# Nanobody design against Schizosaccharomyces N-alpha-acetyltransferase 40

Target, N-alpha-acetyltransferase 40: MTDKTKQKWNISDEAYLEKNGLTMEFFSLMENNALKECFALVKENMQCLYENSVLRWDEGEKWREMSMDTLRYVCLYSTERHELVGFMSFEETVEADLPCLYLYELQITMKMRRKGCGSWLMKQLLRIAERRQIPYVFLTVFGKNEQALKFYRQFHFSPHATSPQSKMFRSGKVVHPDYYILYTRV

Starting nanobody, numbered sequentially along the chain: QVQLVESGGGLVQAGGSLRLSCAASGYTFSRYTMGWFRQAPGKEREGVAAMYGVSGSTLYADSVKGRFTISRDKGKNTVYLQMDSLKPEDTATYYCAALISVAGGGYPVQWGQGTQVTVSS

Computed backbone of the complex, before any changes:
């Protein structure tokens, strides 16, 4: 990793970072030590959900997934202790023939939830897309995750035509699909 | 909408072979884990084979090891299941599945509609 790589992706909203005692690091190519911290956060947050899925949690495969050299990372640390408090990972790709950034992971520690970290990271993702002249951002989200759906709607994400759709029954009950594919134009 | 379309099922005699295909539309599958599952009448759906999207590592149910092979075309949205030395107990509806990576972690499953495989004695 080089200082030039970190500097290129250091997208400031410095007032937010200073107010919350946070330091941001950008990784164009993820470092092993930083990846270990991100992996531990994913495991802490999500392992039990994976154990109830069709495929069980597999540490080796998750590590390989998170190690893809197409992934870029933005990590947030407490300045005082240099402790990871949240991160996002994304890749530049094409979805449904649209050039995009694809948000792969967005994870926040319990302590830092509801303090604007997720919004800050999302704003940085949108700014990165704008600067790189990438017209879309895509993501996938669990259909049952109402909080995440509300969060992404704030950033004007909506279901893409390729997304599974909700179904409304005569009772007025809305059944969400297992997941949505959401996108927004930058 | 993302769709998984299975093909290649049919009727075959015991000891024969079939090759199932699963084509995905709307996505590049290089980041998804793909799998094959089957369900015989009156039984629960069971995993048959899977291929991890990033590593390409494969998993097989013990009942099919050495007889079935999962593969995919590099860079394509198609996964295959080569089924050799078929037995009557392999008779089932075979489903393709994609494990969709979600922001915030987790893998919801996209299922295909299924293709029937019938192995006669």
């Amino acid at each position: 990793m080089t200082d030039k790589t970190k500097q290129k992706w250091n997208i400031s909203d410095e007032a937010y970072l200073e107010k919350n005692g946070l330091t941001m690091e950008f990784f164009s190519l993820m470092e092993n030590n930083a990846l270990k911290e991100c992996f531990a956060l994913v495991k802490e947050n999500m392992q039990c959900l994976y154990e109830n899925s069709v495929l069980r949690w597999d540490e080796g495969e998750k590590w390989r997934e998170m190690s893809m050299d197409t992934l870029r990372y933005v990590c947030l640390y407490s300045t005082e202790r240099h402790e990871l408090v949240g991160f996002m990972s994304f890749e530049e790709t094409v979805e449904a023939d649209l050039p995009c950034l694809y948000l792969y992971e967005l994870q926040i520690t319990m302590k830092m939830r509801r303090k604007g970290c997720g919004s800050w990271l999302m704003k940085q993702l949108l700014r990165i897309a704008e600067r790189r002249q990438i017209p879309y951002v895509f993501l996938t989200v669990f259909g049952k995750n109402e909080q995440a759906l509300k969060f992404y709607r704030q950033f004007h994400f909506s279901p893409h035509a390729t997304s599974p759709q909700s179904k409304m029954f005569r009772s007025g009950k809305v059944v969400h699909p297992d997941y949505y594919i959401l996108y927004t134009r930058v | 909408q993302v769709q998984l379309v299975e093909s290649g099922g049919g009727l075959v005699q015991a000891g024969g072979s079939l090759r199932l295909s699963c084509a995905a539309s709307g996505y590049t599958f290089s980041r998804y884990t793909m799998g094959w599952f089957r369900q015989a009448p009156g039984k629960e759906r069971e995993g048959v084979a899977a291929m991890y999207g990033v590593s390409g590592s494969t998993l097989y149910a013990d009942s099919v090891k050495g007889r079935f092979t999962i593969s995919r075309d590099k860079g394509k949205n198609t996964v295959y299941l080569q089924m050799d030395s078929l037995k009557p107990e392999d008779t089932a509806t075979y489903y393709c599945a994609a494990l969709i990576s979600v922001a915030g972690g987790g893998y919801p499953v996209q299922w295909g509609q299924g293709t029937q495989v019938t192995v006669s004695s």

All structures and binding changes described here are computational predictions, not experimental observations.

## Round 1: L99E, G105Y, Y107E

These three CDR3 edits are predicted to impair binding severely. In the parent, the best design so far, L99 rests against target L55, G105 grazes the target, and Y107 lies against target Y50 while hydrogen bonding to target E65. The variant cannot be placed reliably. Putting carboxylates beside a leucine and a glutamate could be costly, as could enlarging the glycine, but the effects cannot be separated.

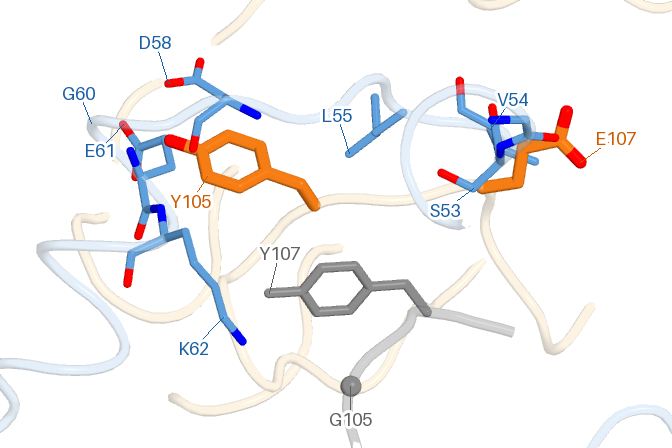
G105Y and Y107E, laid onto the parent's pose near target V54, L55 and E61, with old side chains gray, new ones orange and target residues blue. Each close-up shows one of several predicted models, with close polar atoms joined by dashes; the text follows the consensus of the predictions, so the two can differ.

## Round 2: Y52L

Y52L, in CDR2, is predicted to be harmful. The parent's tyrosine hydrogen bonds to target D58 and leans on target E61. Leucine has neither the hydroxyl nor the ring, which may explain why the model finds no convincing placement for this variant.

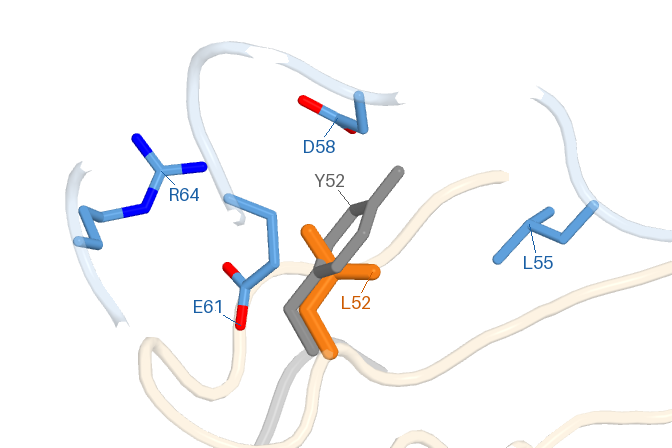
Y52L beside target L55, D58, E61 and R64.

## Round 3: G26Y, S57F, G105Q

Together these edits are predicted to impair binding greatly. Binder G26 only brushes target T162, G105 makes glancing contacts that include target M46 and Y50, and S57 hydrogen bonds to target E61. Phenylalanine cannot keep that bond, and either glycine site may lack room, but the variant's pose is too uncertain to tell.

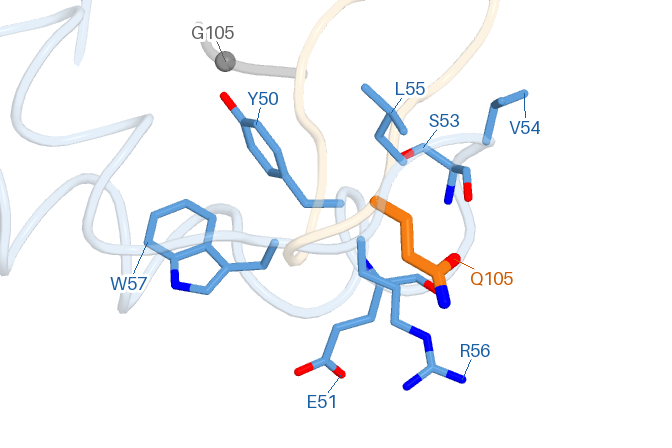
G105Q, laid onto the parent's pose near target Y50, V54, L55 and W57.

## Round 4: Y52N

The model predicts that Y52N impairs binding, and it yields no dependable pose. Asparagine can donate a hydrogen bond, but is probably too short to reach target D58 and cover target E61 as tyrosine does. Taken with round 2, this suggests that neither a smaller nonpolar nor a smaller polar side chain can replace the phenol ring.

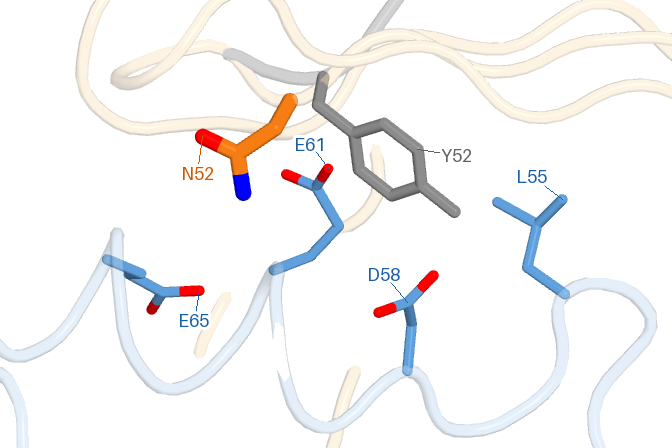
Y52N with target L55, D58, E61 and E65.

## Round 5: V54I, S55A, G104A

This set is predicted to be harmful. In the parent, binder V54 nestles against target R64, E65 and M68, S55 hydrogen bonds to target E61, and the G104 backbone bonds to target Q107. S55A removes a hydroxyl and the other edits each add a carbon. With no trustworthy pose for the variant, the cause stays open.

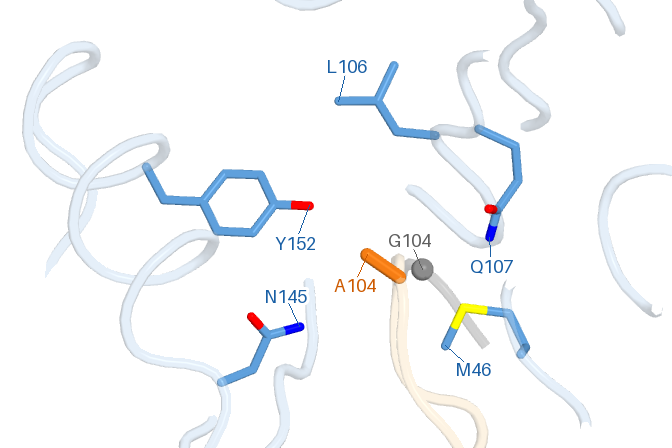
G104A among target M46, L106, Q107, N145 and Y152.

## Round 6: S101R

S101R, in CDR3, is predicted to improve binding, and the variant becomes the parent. Serine offers a hydrogen bond to target E65. Arginine forms salt bridges with target E65 and E105, and both touches and hydrogen bonds to target Y104. Binder A103 also gains a backbone hydrogen bond with target L106, while binder S57 loses its bond to target E61.

A long, positively charged side chain seems to suit this acidic patch well enough to offset the nearby like charge of target K62.

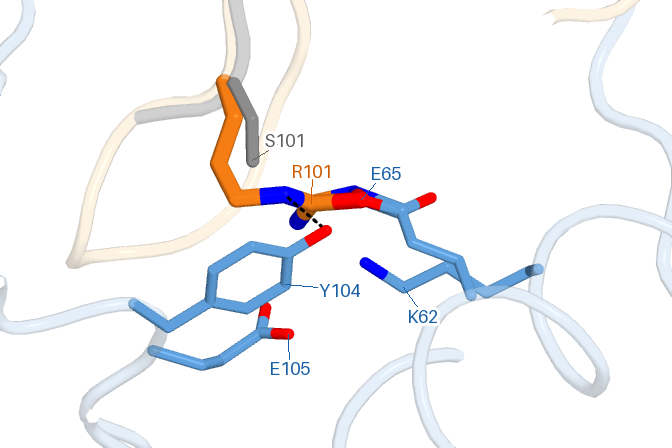
S101R with target K62, E65, Y104 and E105.

## Round 7: G104R, G106D

A large loss of binding is predicted for this pair. The parent's G104 backbone hydrogen bonds to target Q107, and G106 skims target M46 and F142. The variant has no well-defined pose. Charged side chains may be hard to fit here, or the loop may need a backbone shape that favors glycine.

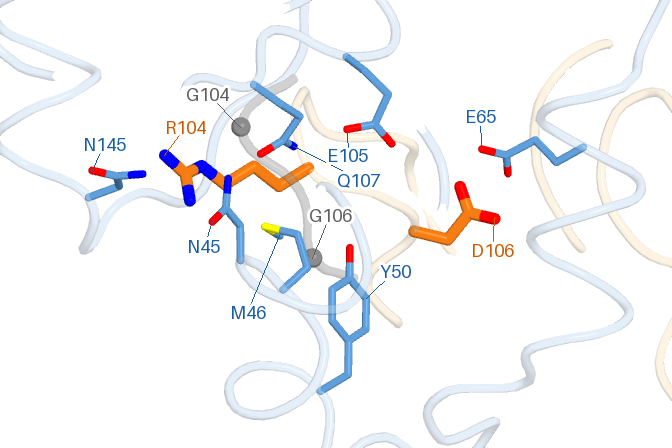
G104R and G106D near target M46, Y50, E105 and Q107.

## Round 8: R101N, V102I

These edits are predicted to be very harmful. Asparagine cannot make the salt bridges that binder R101 forms with target E65 and E105. Isoleucine adds bulk where binder V102 already fits against target T140, V141 and F142. Either could contribute, and the model cannot settle on a placement.

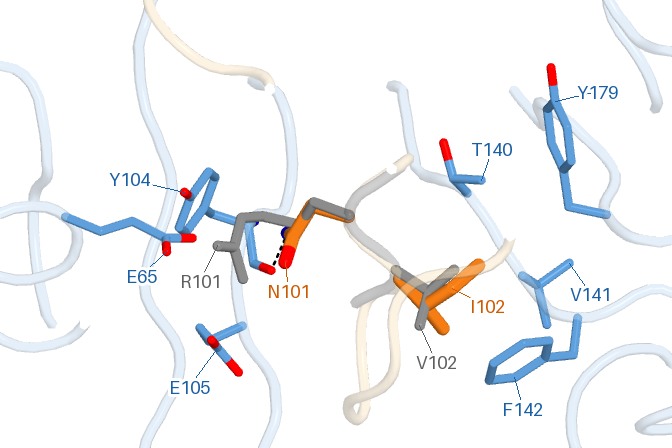
R101N and V102I with target E65, E105, T140, V141 and F142.

## Round 9: V54N

Binding is predicted to be impaired by V54N, in the binder's CDR2. Valine sits against target R64 and E65, whereas asparagine touches target M68 and hydrogen bonds to target Y104. The backbone bond between binder A103 and target L106 disappears. The new hydrogen bond apparently does not repay the lost contacts and the cost of shielding an amide from water.

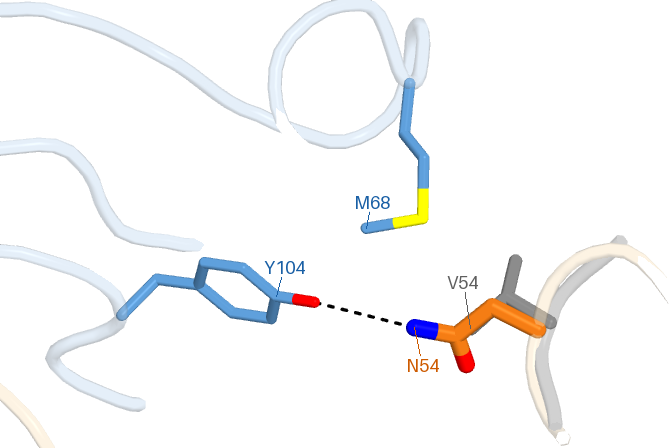
V54N near target M68 and Y104, with the parent laid onto the new pose.

## Round 10: Y52R, I100L, R101S

The combination is predicted to impair binding heavily, and no reliable pose emerges. It removes the Y52 ring from target E61, reshapes the I100 side chain that meets target T140 and Y179, and gives up the R101 salt bridges. Rounds 2, 4 and 6 make the edits at 52 and 101 plausible causes, but say nothing about I100L.

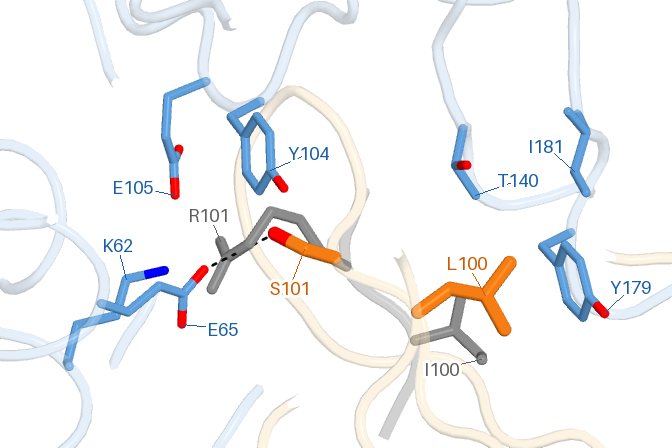
R101S and I100L with target E65, E105, T140 and Y179.

## Round 11: G53R, V54N

This CDR2 pair is predicted to be harmful. Binder G53 has no steady contact, and arginine only grazes target M68, E91 and Y104, forming no salt bridge. N54 again trades contact with target R64 and E65 for M68, and the A103 backbone bond to target L106 is again lost. Adding the arginine does not rescue V54N.

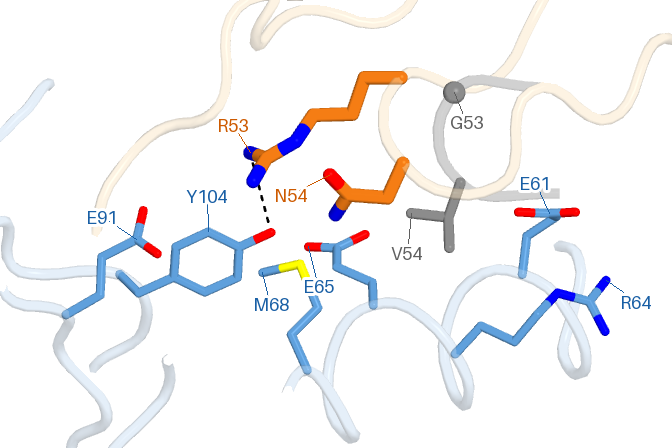
G53R and V54N near target R64, E65, M68, E91 and Y104.

## Round 12: G104Q, P108A

The two edits are predicted to be helpful, and both pass into the new parent. Binder Q104 keeps the backbone hydrogen bond to target Q107 and adds side-chain contact with target A148 and Y152. A108 still meets target F142 and Y179, though it loses proline's contact with target D178. Elsewhere, binder Y27 settles against target Y102, and R101 loses its salt bridge to target E105.

Glutamine may fill space that glycine leaves empty, but neither edit is tested alone. Position 104 can evidently hold a side chain, so the predicted losses in rounds 5 and 7 do not imply a strict need for glycine there.

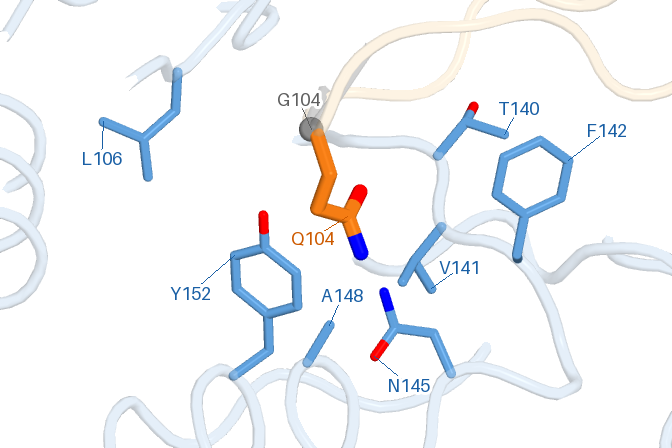
G104Q with target F142, N145, A148 and Y152.

## Round 13: I100Q

I100Q is predicted to impair binding. Isoleucine lies against target T140 and Y179. Glutamine keeps the T140 contact and hydrogen bonds to target Y102 and T140, but leaves Y179. Binder Y27 also loses its hold on target Y102. Although new contacts appear elsewhere, nonpolar contact with the Y179 ring seems to be worth more here than extra hydrogen bonds.

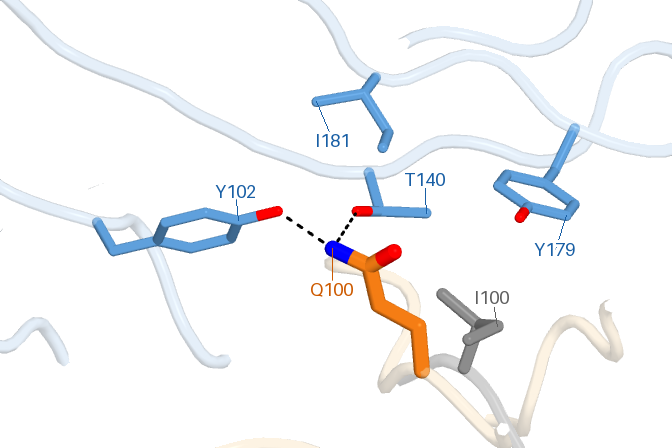
I100Q with target Y102, T140, Y179 and I181.

## Round 14: T33V

The prediction for T33V, in CDR1, is that it is harmful. Threonine and valine both make only light contact with target L55, so the local contacts do not explain the result. Farther away, binder V2 loses its backbone bond with target T162 and Y27 loses contact with target Y102, while R31 gains a salt bridge to target E95.

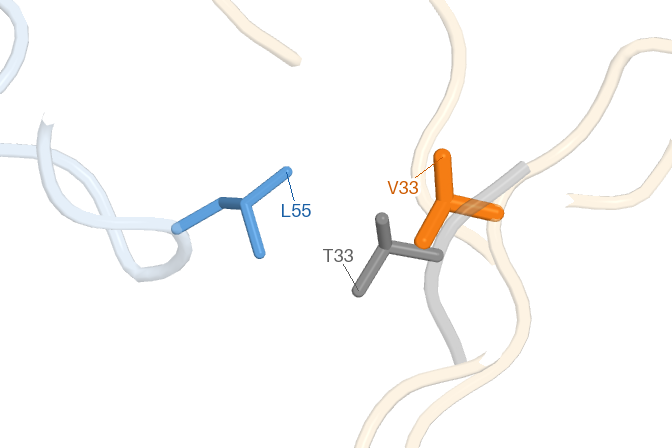
T33V beside target L55.

## Round 15: T33V, L99F, A103V

This trio is predicted to be harmless, with binding about level, and the parent is kept. Binder V33 now sits firmly against target L55, and F99 extends leucine's contact with L55 to target V54. V103 retains alanine's contact with target L103 and backbone bonds with target L106 and T140, and also reaches target E105 and Y152.

Meanwhile, binder Y27 loses its hydrogen bond to target Y102 and R31 changes partners. Gains and losses may cancel, with the other two edits jointly offsetting T33V.

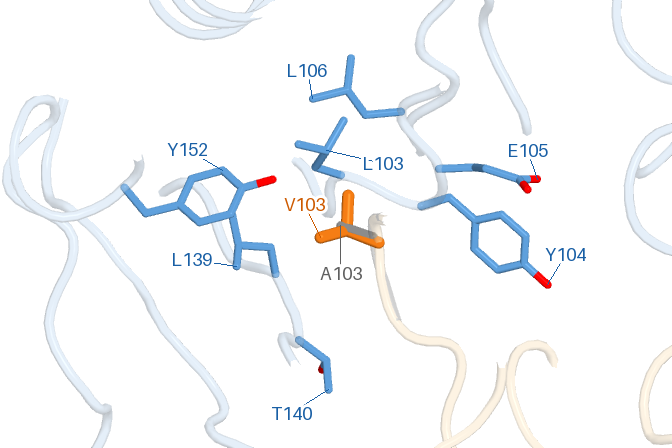
A103V among target L103, E105, L106, T140 and Y152.

## Round 16: Y27L, S55A

These edits are predicted to impair binding. In the parent, Y27 hydrogen bonds to target Y102 and lies against Y102 and I181, while S55 hydrogen bonds to target E61 and touches target R64. Neither replacement keeps a steady contact. Each edit removes a hydroxyl and shortens the side chain, so both may contribute, despite new contacts from binder R31 and Y32 to target E95.

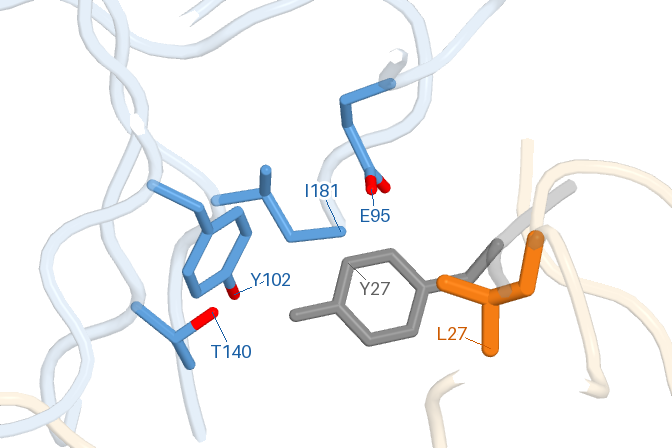
Y27L near target E95, Y102, T140 and I181.

## Round 17: T33V, L99F, V109I

This combination is predicted to improve binding, and all three edits enter the parent. As in round 15, binder V33 closes onto target L55 and F99 spans target V54 and L55. Binder V109 only brushes target D178, whereas I109 reaches target V54. Binder Y107 also gains contact with target L55 and S57 bonds to target E61, although Y27 loses some contacts.

The edits appear to build a shared nonpolar surface around target V54 and L55. The contrast with round 15 favors V109I over A103V in this setting, without showing that T33V or L99F helps individually.

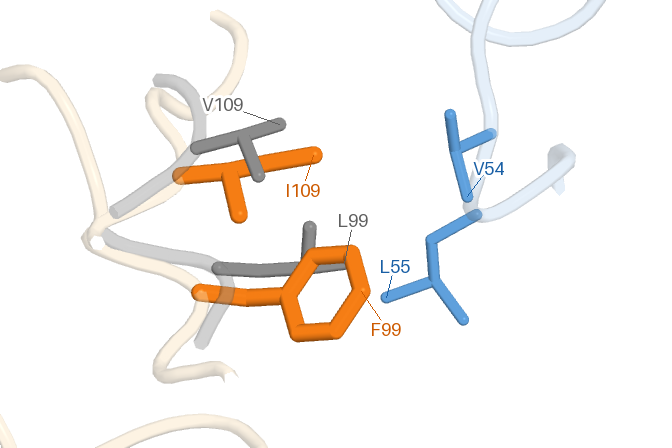
L99F and V109I with target V54 and L55.

## Round 18: I109L

I109L is predicted to be harmful, so the parent stands. Isoleucine presses against target V54, while leucine only skims target V54 and D178. The two side chains are the same size, which suggests that isoleucine's branch close to the backbone gives the better fit.

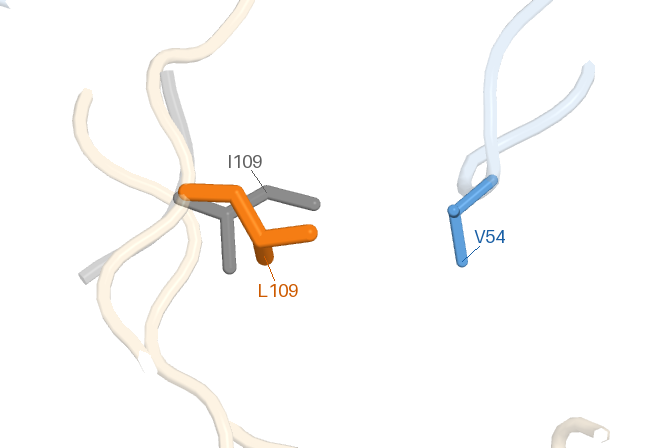
I109L beside target V54.

## The best design

The best design comes from round 17 and carries T33V, L99F, S101R, G104Q, P108A and V109I. It is predicted to bind far better than the starting nanobody, and its interface is modelled with confidence.

Final sequence: QVQLVESGGGLVQAGGSLRLSCAASGYTFSRYVMGWFRQAPGKEREGVAAMYGVSGSTLYADSVKGRFTISRDKGKNTVYLQMDSLKPEDTATYYCAAFIRVAQGGYAIQWGQGTQVTVSS

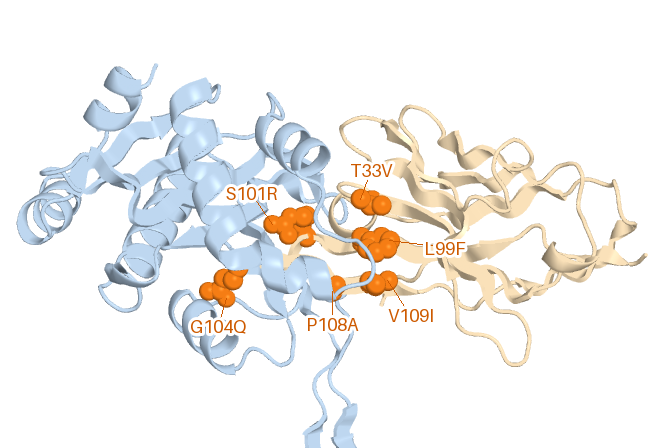
The final complex, with the target pale blue, the binder pale orange and side chains that differ from the start shown as orange spheres.

## What the predictions favor for this target

CDR3 carries much of the interface. The predictions favor arginine at binder position 101, paired with target E65 and lying against target Y104, and isoleucine at 100 against target T140 and Y179. Binder V102 meets target T140 through F142, and A103 makes backbone bonds with target L106 and T140. Q104, beside target Y152, is favored together with A108.

Around target V54 and L55, the predictions favor nonpolar side chains in combination: binder V33, F99 and I109, supported by F37 and Y107. Shape matters, since leucine at 109 is disfavored, and so does context, since valine at 33 is disfavored alone.

The acidic surface around target E61 appears to suit binder Y52, with hydroxyls at 55 and 57 and valine at 54. In CDR1, Y27 and R31 engage target E91, and Y27 also lies against target Y102.

The predictions argue against shrinking binder Y52, reverting R101, or placing amides at 54 and 100, even where these add hydrogen bonds. Acidic residues at 99, 106 and 107, and larger residues at 105, also call for caution, though they appear only in combined edits with uncertain poses.